Designing a minibinder against a tetratricopeptide repeat-like protein

The target, a tetratricopeptide repeat-like domain-containing protein from Betaproteobacteria: MRGQAGLWKESDALLKANLIKSHSPYYLMSQLGSNAKKQGRTADALDWYSQAFAKSEGPATRLQWGSSYLSALVDMAPQDSKRIEQTASQLITEAANQQGAFYERSARSLQRVGQKLAAWNGKGEHKDVIQRLRQQITPVCAKLPAEGGQKAVCEGVIKA

The starting binder, with 63 residues and two helices: SSDADDLLESLLDEMEFMMDELEDMRREAANGGSSDAEAREIRDVEFIFRFIMTLYQSVKRSQ

Predicted structure:
Amino acid sequence: MRGQAGLWKESDALLKANLIKSHSPYYLMSQLGSNAKKQGRTADALDWYSQAFAKSEGPATRLQWGSSYLSALVDMAPQDSKRIEQTASQLITEAANQQGAFYERSARSLQRVGQKLAAWNGKGEHKDVIQRLRQQITPVCAKLPAEGGQKAVCEGVIKA
Amino acid sequence: SSDADDLLESLLDEMEFMMDELEDMRREAANGGSSDAEAREIRDVEFIFRFIMTLYQSVKRSQ
Repeated sequence: MRGQAGLWKESDALLKANLIKSHSPYYLMSQLGSNAKKQGRTADALDWYSQAFAKSEGPATRLQWGSSYLSALVDMAPQDSKRIEQTASQLITEAANQQGAFYERSARSLQRVGQKLAAWNGKGEHKDVIQRLRQQITPVCAKLPAEGGQKAVCEGVIKA
Repeated sequence: SSDADDLLESLLDEMEFMMDELEDMRREAANGGSSDAEAREIRDVEFIFRFIMTLYQSVKRSQ
């Protein structure tokens, strides 16, 4: 396995070789992002997570990978409030345009978004961002039927 | 910890994440039947999981 730098290089090369063959490359991109993060290559890590989101298709999958990208932004670039707001806002927009966004897998993705944003705003330092996101999601939740649980989940996503 | 330990941790974290996602996808498929696209995604993720596991084992053997 050569030296320690060789392990990372060989691992990344094998992962990249599989990217062009995969129909779900976002899992390989996620691994490449994690490898970059462990090496302290923050910009590269965020780029891999951004690509994982960009390459994801299908409504539930996009909410999952958008949630993962948002988590990476909060973890590795919490000062980039503009990008964090843009990403969260995109996920609310996409959730508004699909059936079942507040059920099962998709609900869990959106709940993770809310938990990350609440932690990110733990001292109220991003109150304006949270308030804008609440304003955006409120009409989305208002259109949901009261029965079935989706409305309650939706109303709980962006925490005051 | 070494670079090898960090890489092994990175691979384990990804495998745990993938197991959670597979569980969710399989539950949704069982509840409403799967489309061809959803079935393909499950197979892709299963393949990638095995690939990540093989990579993990290769790194561990190189210790």

The target site is mostly helical. It combines nonpolar and aromatic side chains (W8, L15, Y27, W65), polar ones (S30, Q31, S34), a loop at K21 to S24, and the basic pair R105 and R108. All structures and binding effects here are computed rather than measured. Each variant is made from, and compared with, the template, meaning the best design so far.

Binder E21 touches target Y27 and Q64 and pairs with R105, while binder F51 covers target L14, L15, N18 and L28. Does E21→Q with F51→V help, hurt or change nothing? It is predicted to help, and both replacements enter the template. Q21 hydrogen-bonds to target Y27 and Q64, V51 touches only N18, and binder E28 gains a salt bridge to R105. The new polar bonds may outweigh the lost packing, though neither replacement is tested alone.

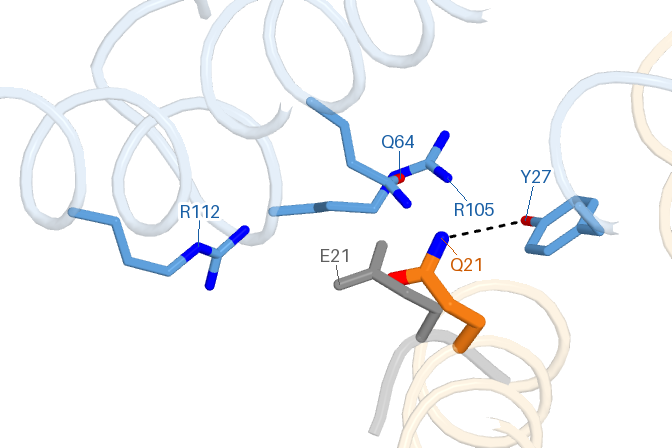
E21→Q near target Y27, Q64 and R105, with the old side chain gray, the new one orange and target residues blue. The close-ups each come from a single predicted structure, whose polar contacts are dashed; some don't hold up in repeat predictions, and the text doesn't count them.

Binder D3 hydrogen-bonds to target W8, and binder A4 grazes target L7. What do D3→N and A4→R do to binding? They weaken predicted binding. N3 rests on target Q4 and W8 without that bond, and R4 meets target L7. A neutral amide may be a poorer partner for the indole NH.

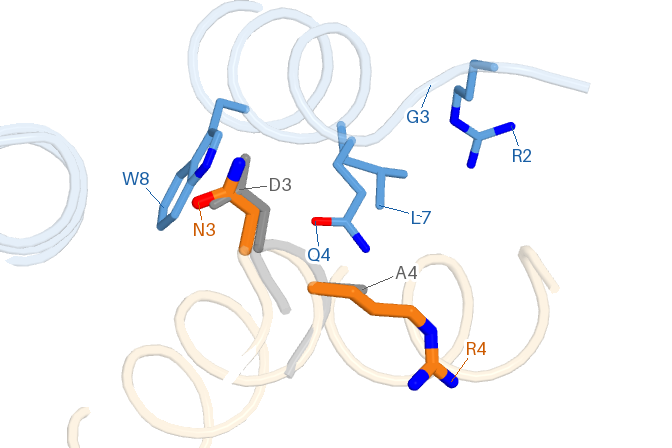
D3→N and A4→R near target Q4, L7 and W8.

Binder E41 hydrogen-bonds to target Y27 and T61; binder L55 lies against target S11, L14 and L15. How do E41→L and L55→T affect recognition? Modelled recognition suffers greatly. L41 touches Y27 without bonding, and T55 scarcely reaches S11 and L14. Lost hydrogen bonds and thinner packing could both contribute.

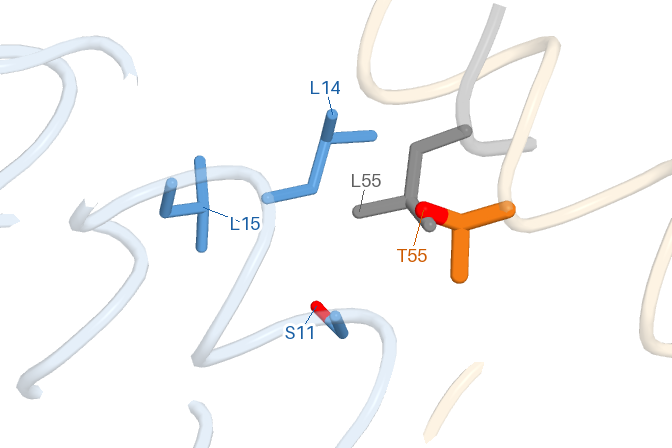
L55→T near target S11, L14 and L15.

Binder E14 brushes target Y27, S30 and Q31, and binder R40 leans on target H23. Where does the variant with E14→Y and R40→D stand? It is predicted to trail the template. Y14 bonds to the backbone of Y27 and touches Q31, but D40 has no lasting contact. Binder L11, M18 and I52 lose their packing, perhaps crowded by the ring.

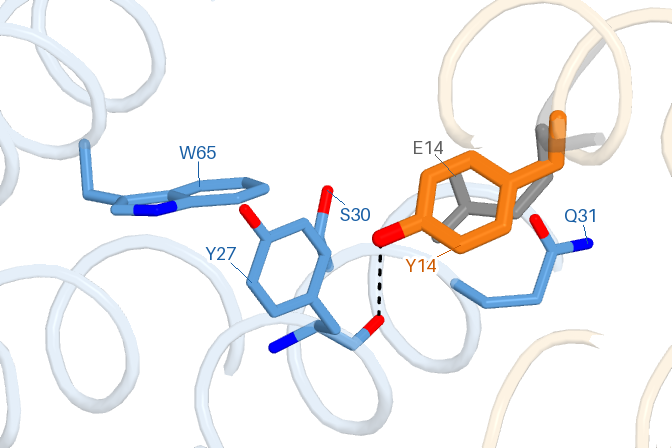
E14→Y near target Y27, S30 and Q31.

Binder V45 and I52 rest on target Y27 and Q31, respectively. With V45→Y and I52→W, does binding go down? Yes, predicted binding drops sharply. The complex cannot be modelled reliably, so contacts offer no explanation, though the rings may simply be too large.

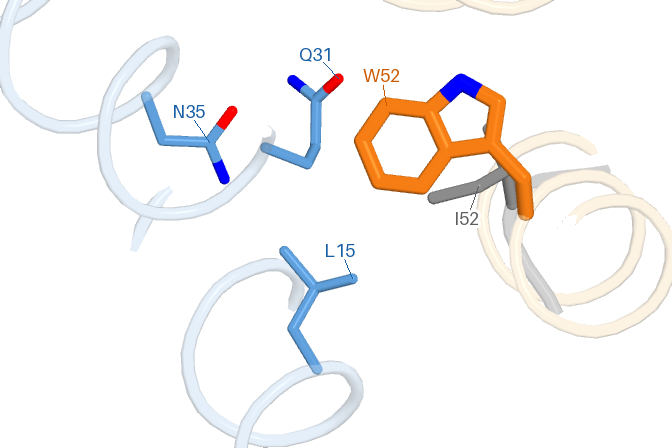
I52→W near target L15, Q31 and N35.

Binder E28 pairs with target R105, and binder R40 touches target H23. Is E28→Y with R40→H helpful, harmful or neutral? It is computed to be harmful. Neither new residue holds a target contact, and binder E41 loses its bond to Y27. The missing salt bridge is a plausible part of the cost.

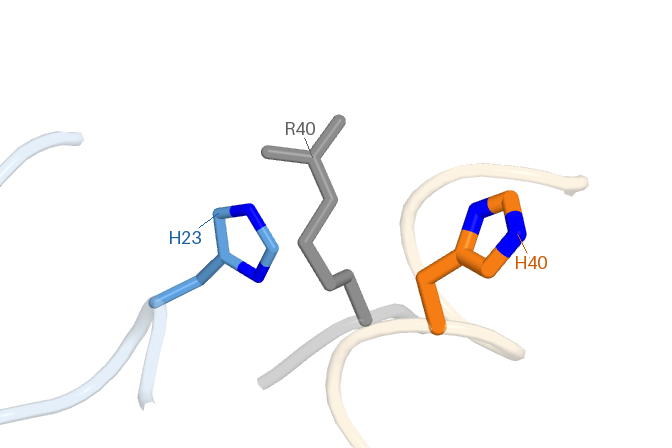
R40→H near target H23.

Binder S1 has no lasting contact, and binder E14 only skims target Y27, S30 and Q31. What do S1→E and E14→R do to binding? They strengthen predicted binding, and both join the template. R14 lies against S30 and Q31 and hydrogen-bonds to both, including the S30 backbone, while E1 stays free. Arginine's reach and hydrogen-bond donors probably suit this polar patch, although its effect is not isolated.

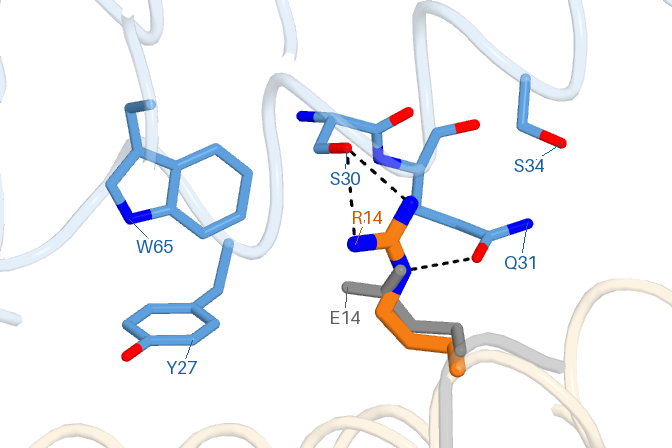
E14→R near target Y27, S30, Q31 and S34.

Binder S10 hydrogen-bonds to target Q31 and S34, and binder I52 also touches Q31. How does recognition respond to S10→Q and I52→N? It suffers in the prediction. Q10 keeps the S34 bond and reaches target K38, while N52 bonds to Q31. Binder R14 shifts its bonds away from S30 and binder L11 leaves Q31, suggesting a rearranged network that fits less well.

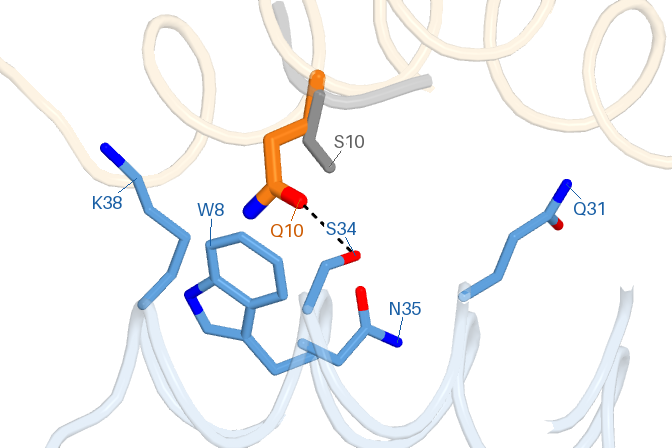
S10→Q near target Q31, S34 and K38.

Binder D6 touches target W8, and binder D44 hydrogen-bonds to the target loop at H23 and S24. Where do D6→E and D44→F leave the design? Its predicted binding is far behind the template's. E6 adds contact with target K38, but F44 merely rests on H23. The likely cost is the carboxylate, which can accept backbone hydrogen bonds as a phenyl ring cannot.

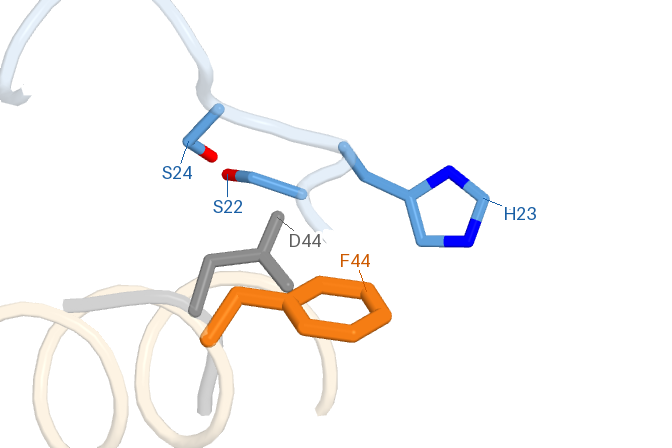
D44→F near target S22, H23 and S24.

Binder M18 sits on target Y27, while binder R40 touches target H23 and now pairs with E57. Do M18→Y and R40→A lower binding? Yes, computed binding falls steeply. Y18 and A40 still touch Y27 and H23, but the E57 salt bridge disappears, and binder S10 and L11 lose target Q31. Both lost charge and added bulk may matter.

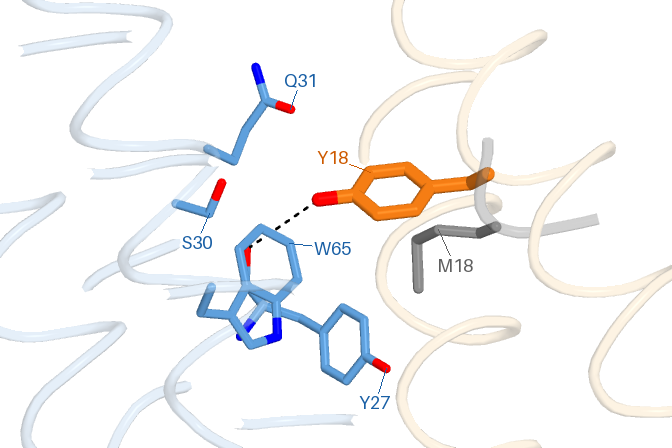
M18→Y near target Y27, Q31 and W65.

Binder D3 touches target Q4 and bonds to W8; binder D24 pairs with target R108. Do D3→E and D24→E help, hurt or make no difference? They are predicted to hurt. Those interactions all survive, and E24 also touches target R105, so the contacts do not explain the result.

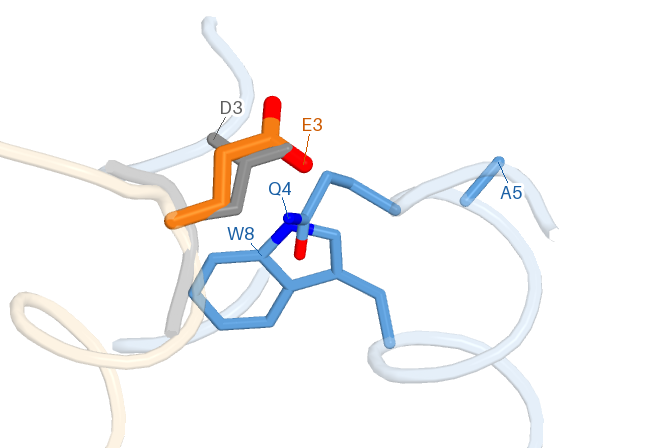
D3→E near target Q4, A5 and W8.

Binder L11 lies on target Q31, and binder Q21 hydrogen-bonds to target Y27 and Q64. What happens to recognition with L11→W and Q21→Y? Predicted recognition suffers badly. No trustworthy bound arrangement emerges, so overcrowding by the rings is only a guess.

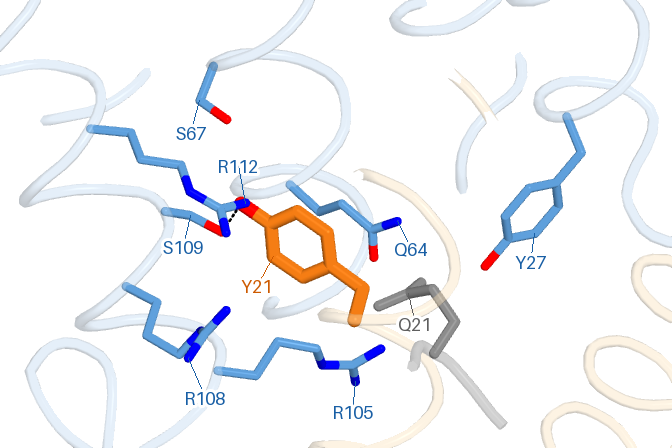
Q21→Y near target Y27, Q64 and R105.

Binder R40 contacts target H23 and E57, while binder D44 grips the target loop at S22 to S24. How does the variant with R40→Y and D44→I compare? It is modelled far behind the template. Y40 hydrogen-bonds to H23 but gives up the salt bridge, and I44 hardly meets the loop. One new bond apparently cannot replace what the charged residues supply.

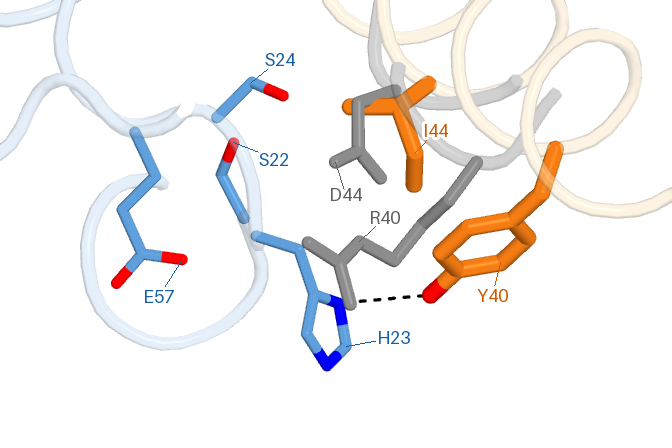
R40→Y and D44→I near target H23, S24 and E57.

Binder S10 bonds to target Q31 and S34, and binder L55 rests on target S11 and L15. Does binding fall with S10→R and L55→Y? Yes, the predicted fall is large. R10 keeps S34 but trades Q31 for target W8, and Y55 trades L15 for target L14. Binder L11 and R14 also lose contacts, suggesting that the larger side chains disturb the fit.

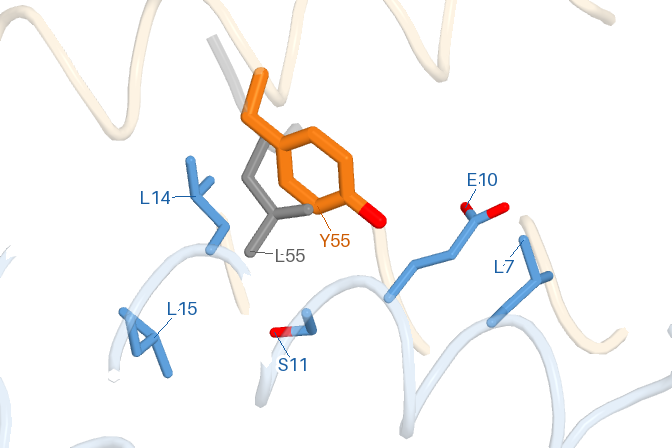
L55→Y near target S11, L14 and L15.

Binder L7 nestles against target L7 and W8, and binder E9 grazes target K38. Is L7→W with E9→I a help, a hindrance or neither? It is a major hindrance to predicted binding. W7 additionally reaches target S11 and K38, while I9 holds no contact. Binder D3 loses target Q4 and W8, possibly displaced by the tryptophan.

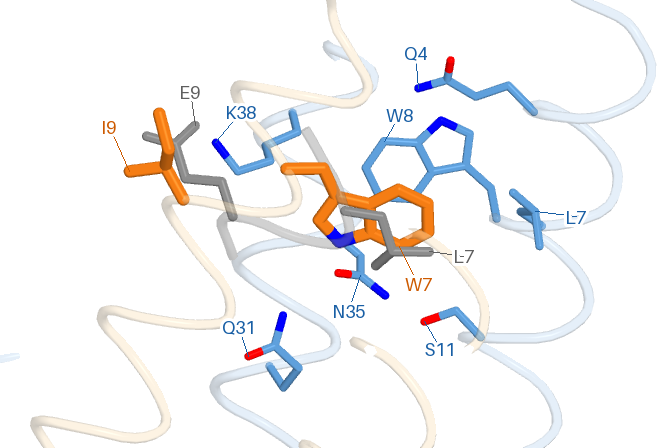
L7→W and E9→I near target L7, W8, S11 and K38.

Binder F17 lies against target Y27 and W65, and binder L55 against target S11 and L15. What do F17→T and L55→T do to binding? They greatly weaken it in the model. T17 has no stable contact, and T55 touches target S11 and L14. Threonine is probably too short and polar to replace the lost hydrophobic surface.

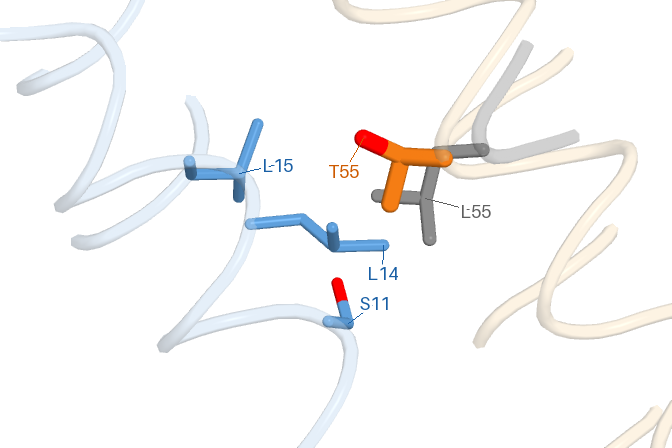
L55→T near target S11, L14 and L15.

Binder E41 hydrogen-bonds to target Y26, Y27 and T61, and binder L55 touches target S11 and L15. How does recognition fare with E41→M and L55→K? It is predicted to suffer severely. The binder cannot be placed with confidence, but removing a carboxylate from hydroxyl partners and putting a charge beside leucines could both be costly.

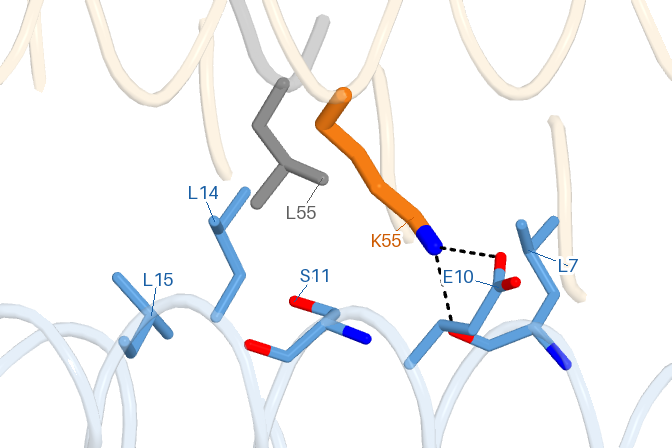
L55→K near target S11, L14 and L15.

Binder S2 lightly touches target Q4, as binder M25 does target Y27 and R105. Where does the variant with S2→L and M25→A stand? It lies far behind the template in predicted binding. L2 settles on target W8, K38 and Q39, A25 holds no contact, and binder D3 loses Q4 and W8. Leucine may draw the binder's tip into a poorer position, or methionine may provide unseen support.

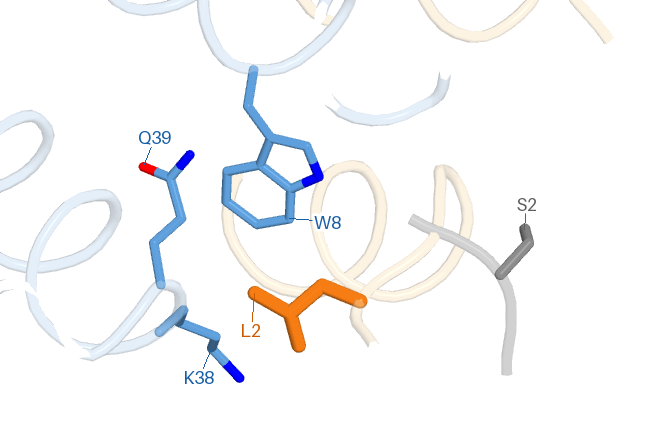
S2→L near target W8, K38 and Q39, with the old binder laid onto the new pose.

The best design carries S1→E, E14→R, E21→Q and F51→V. It is predicted to bind far better than the starting binder, with a confidently modelled interface.

Its sequence: ESDADDLLESLLDRMEFMMDQLEDMRREAANGGSSDAEAREIRDVEFIFRVIMTLYQSVKRSQ

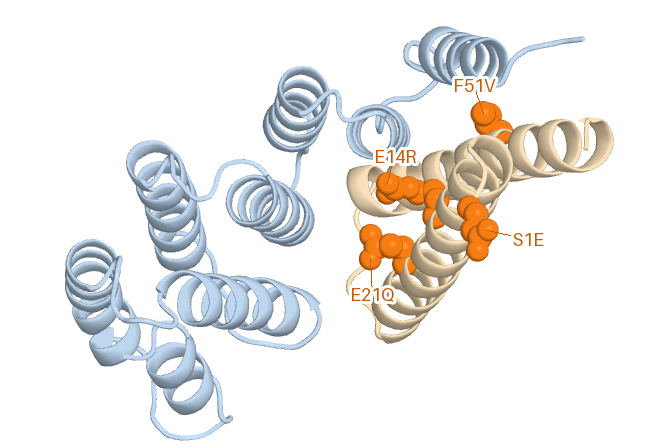
The final complex, with the target pale blue, the binder pale orange and side chains that differ from the start as orange spheres.

Because the replacements come in pairs, what this target wants at each position remains an inference. On the binder's first helix, the predictions favor a small hydrogen-bonding S10 and a long donor, R14, against the target's S30, Q31 and S34 patch. They favor hydrophobic F17 and M18 and the amide of Q21 around target Y27. Acidic side chains suit both ends, with D3 beside target W8, and D24 and E28 opposite target R108 and R105.

On the second helix, they favor basic R40 by target H23 and E57, acidic E41 among the hydroxyls of target Y26, Y27 and T61, and acidic D44 on the target loop. Aliphatic V45, V51, I52 and L55 supply packing. The predictions argue against adding bulky aromatics, removing the charges that form salt bridges or bond to the loop, shrinking F17 or L55, and gaining new contacts at the expense of established ones.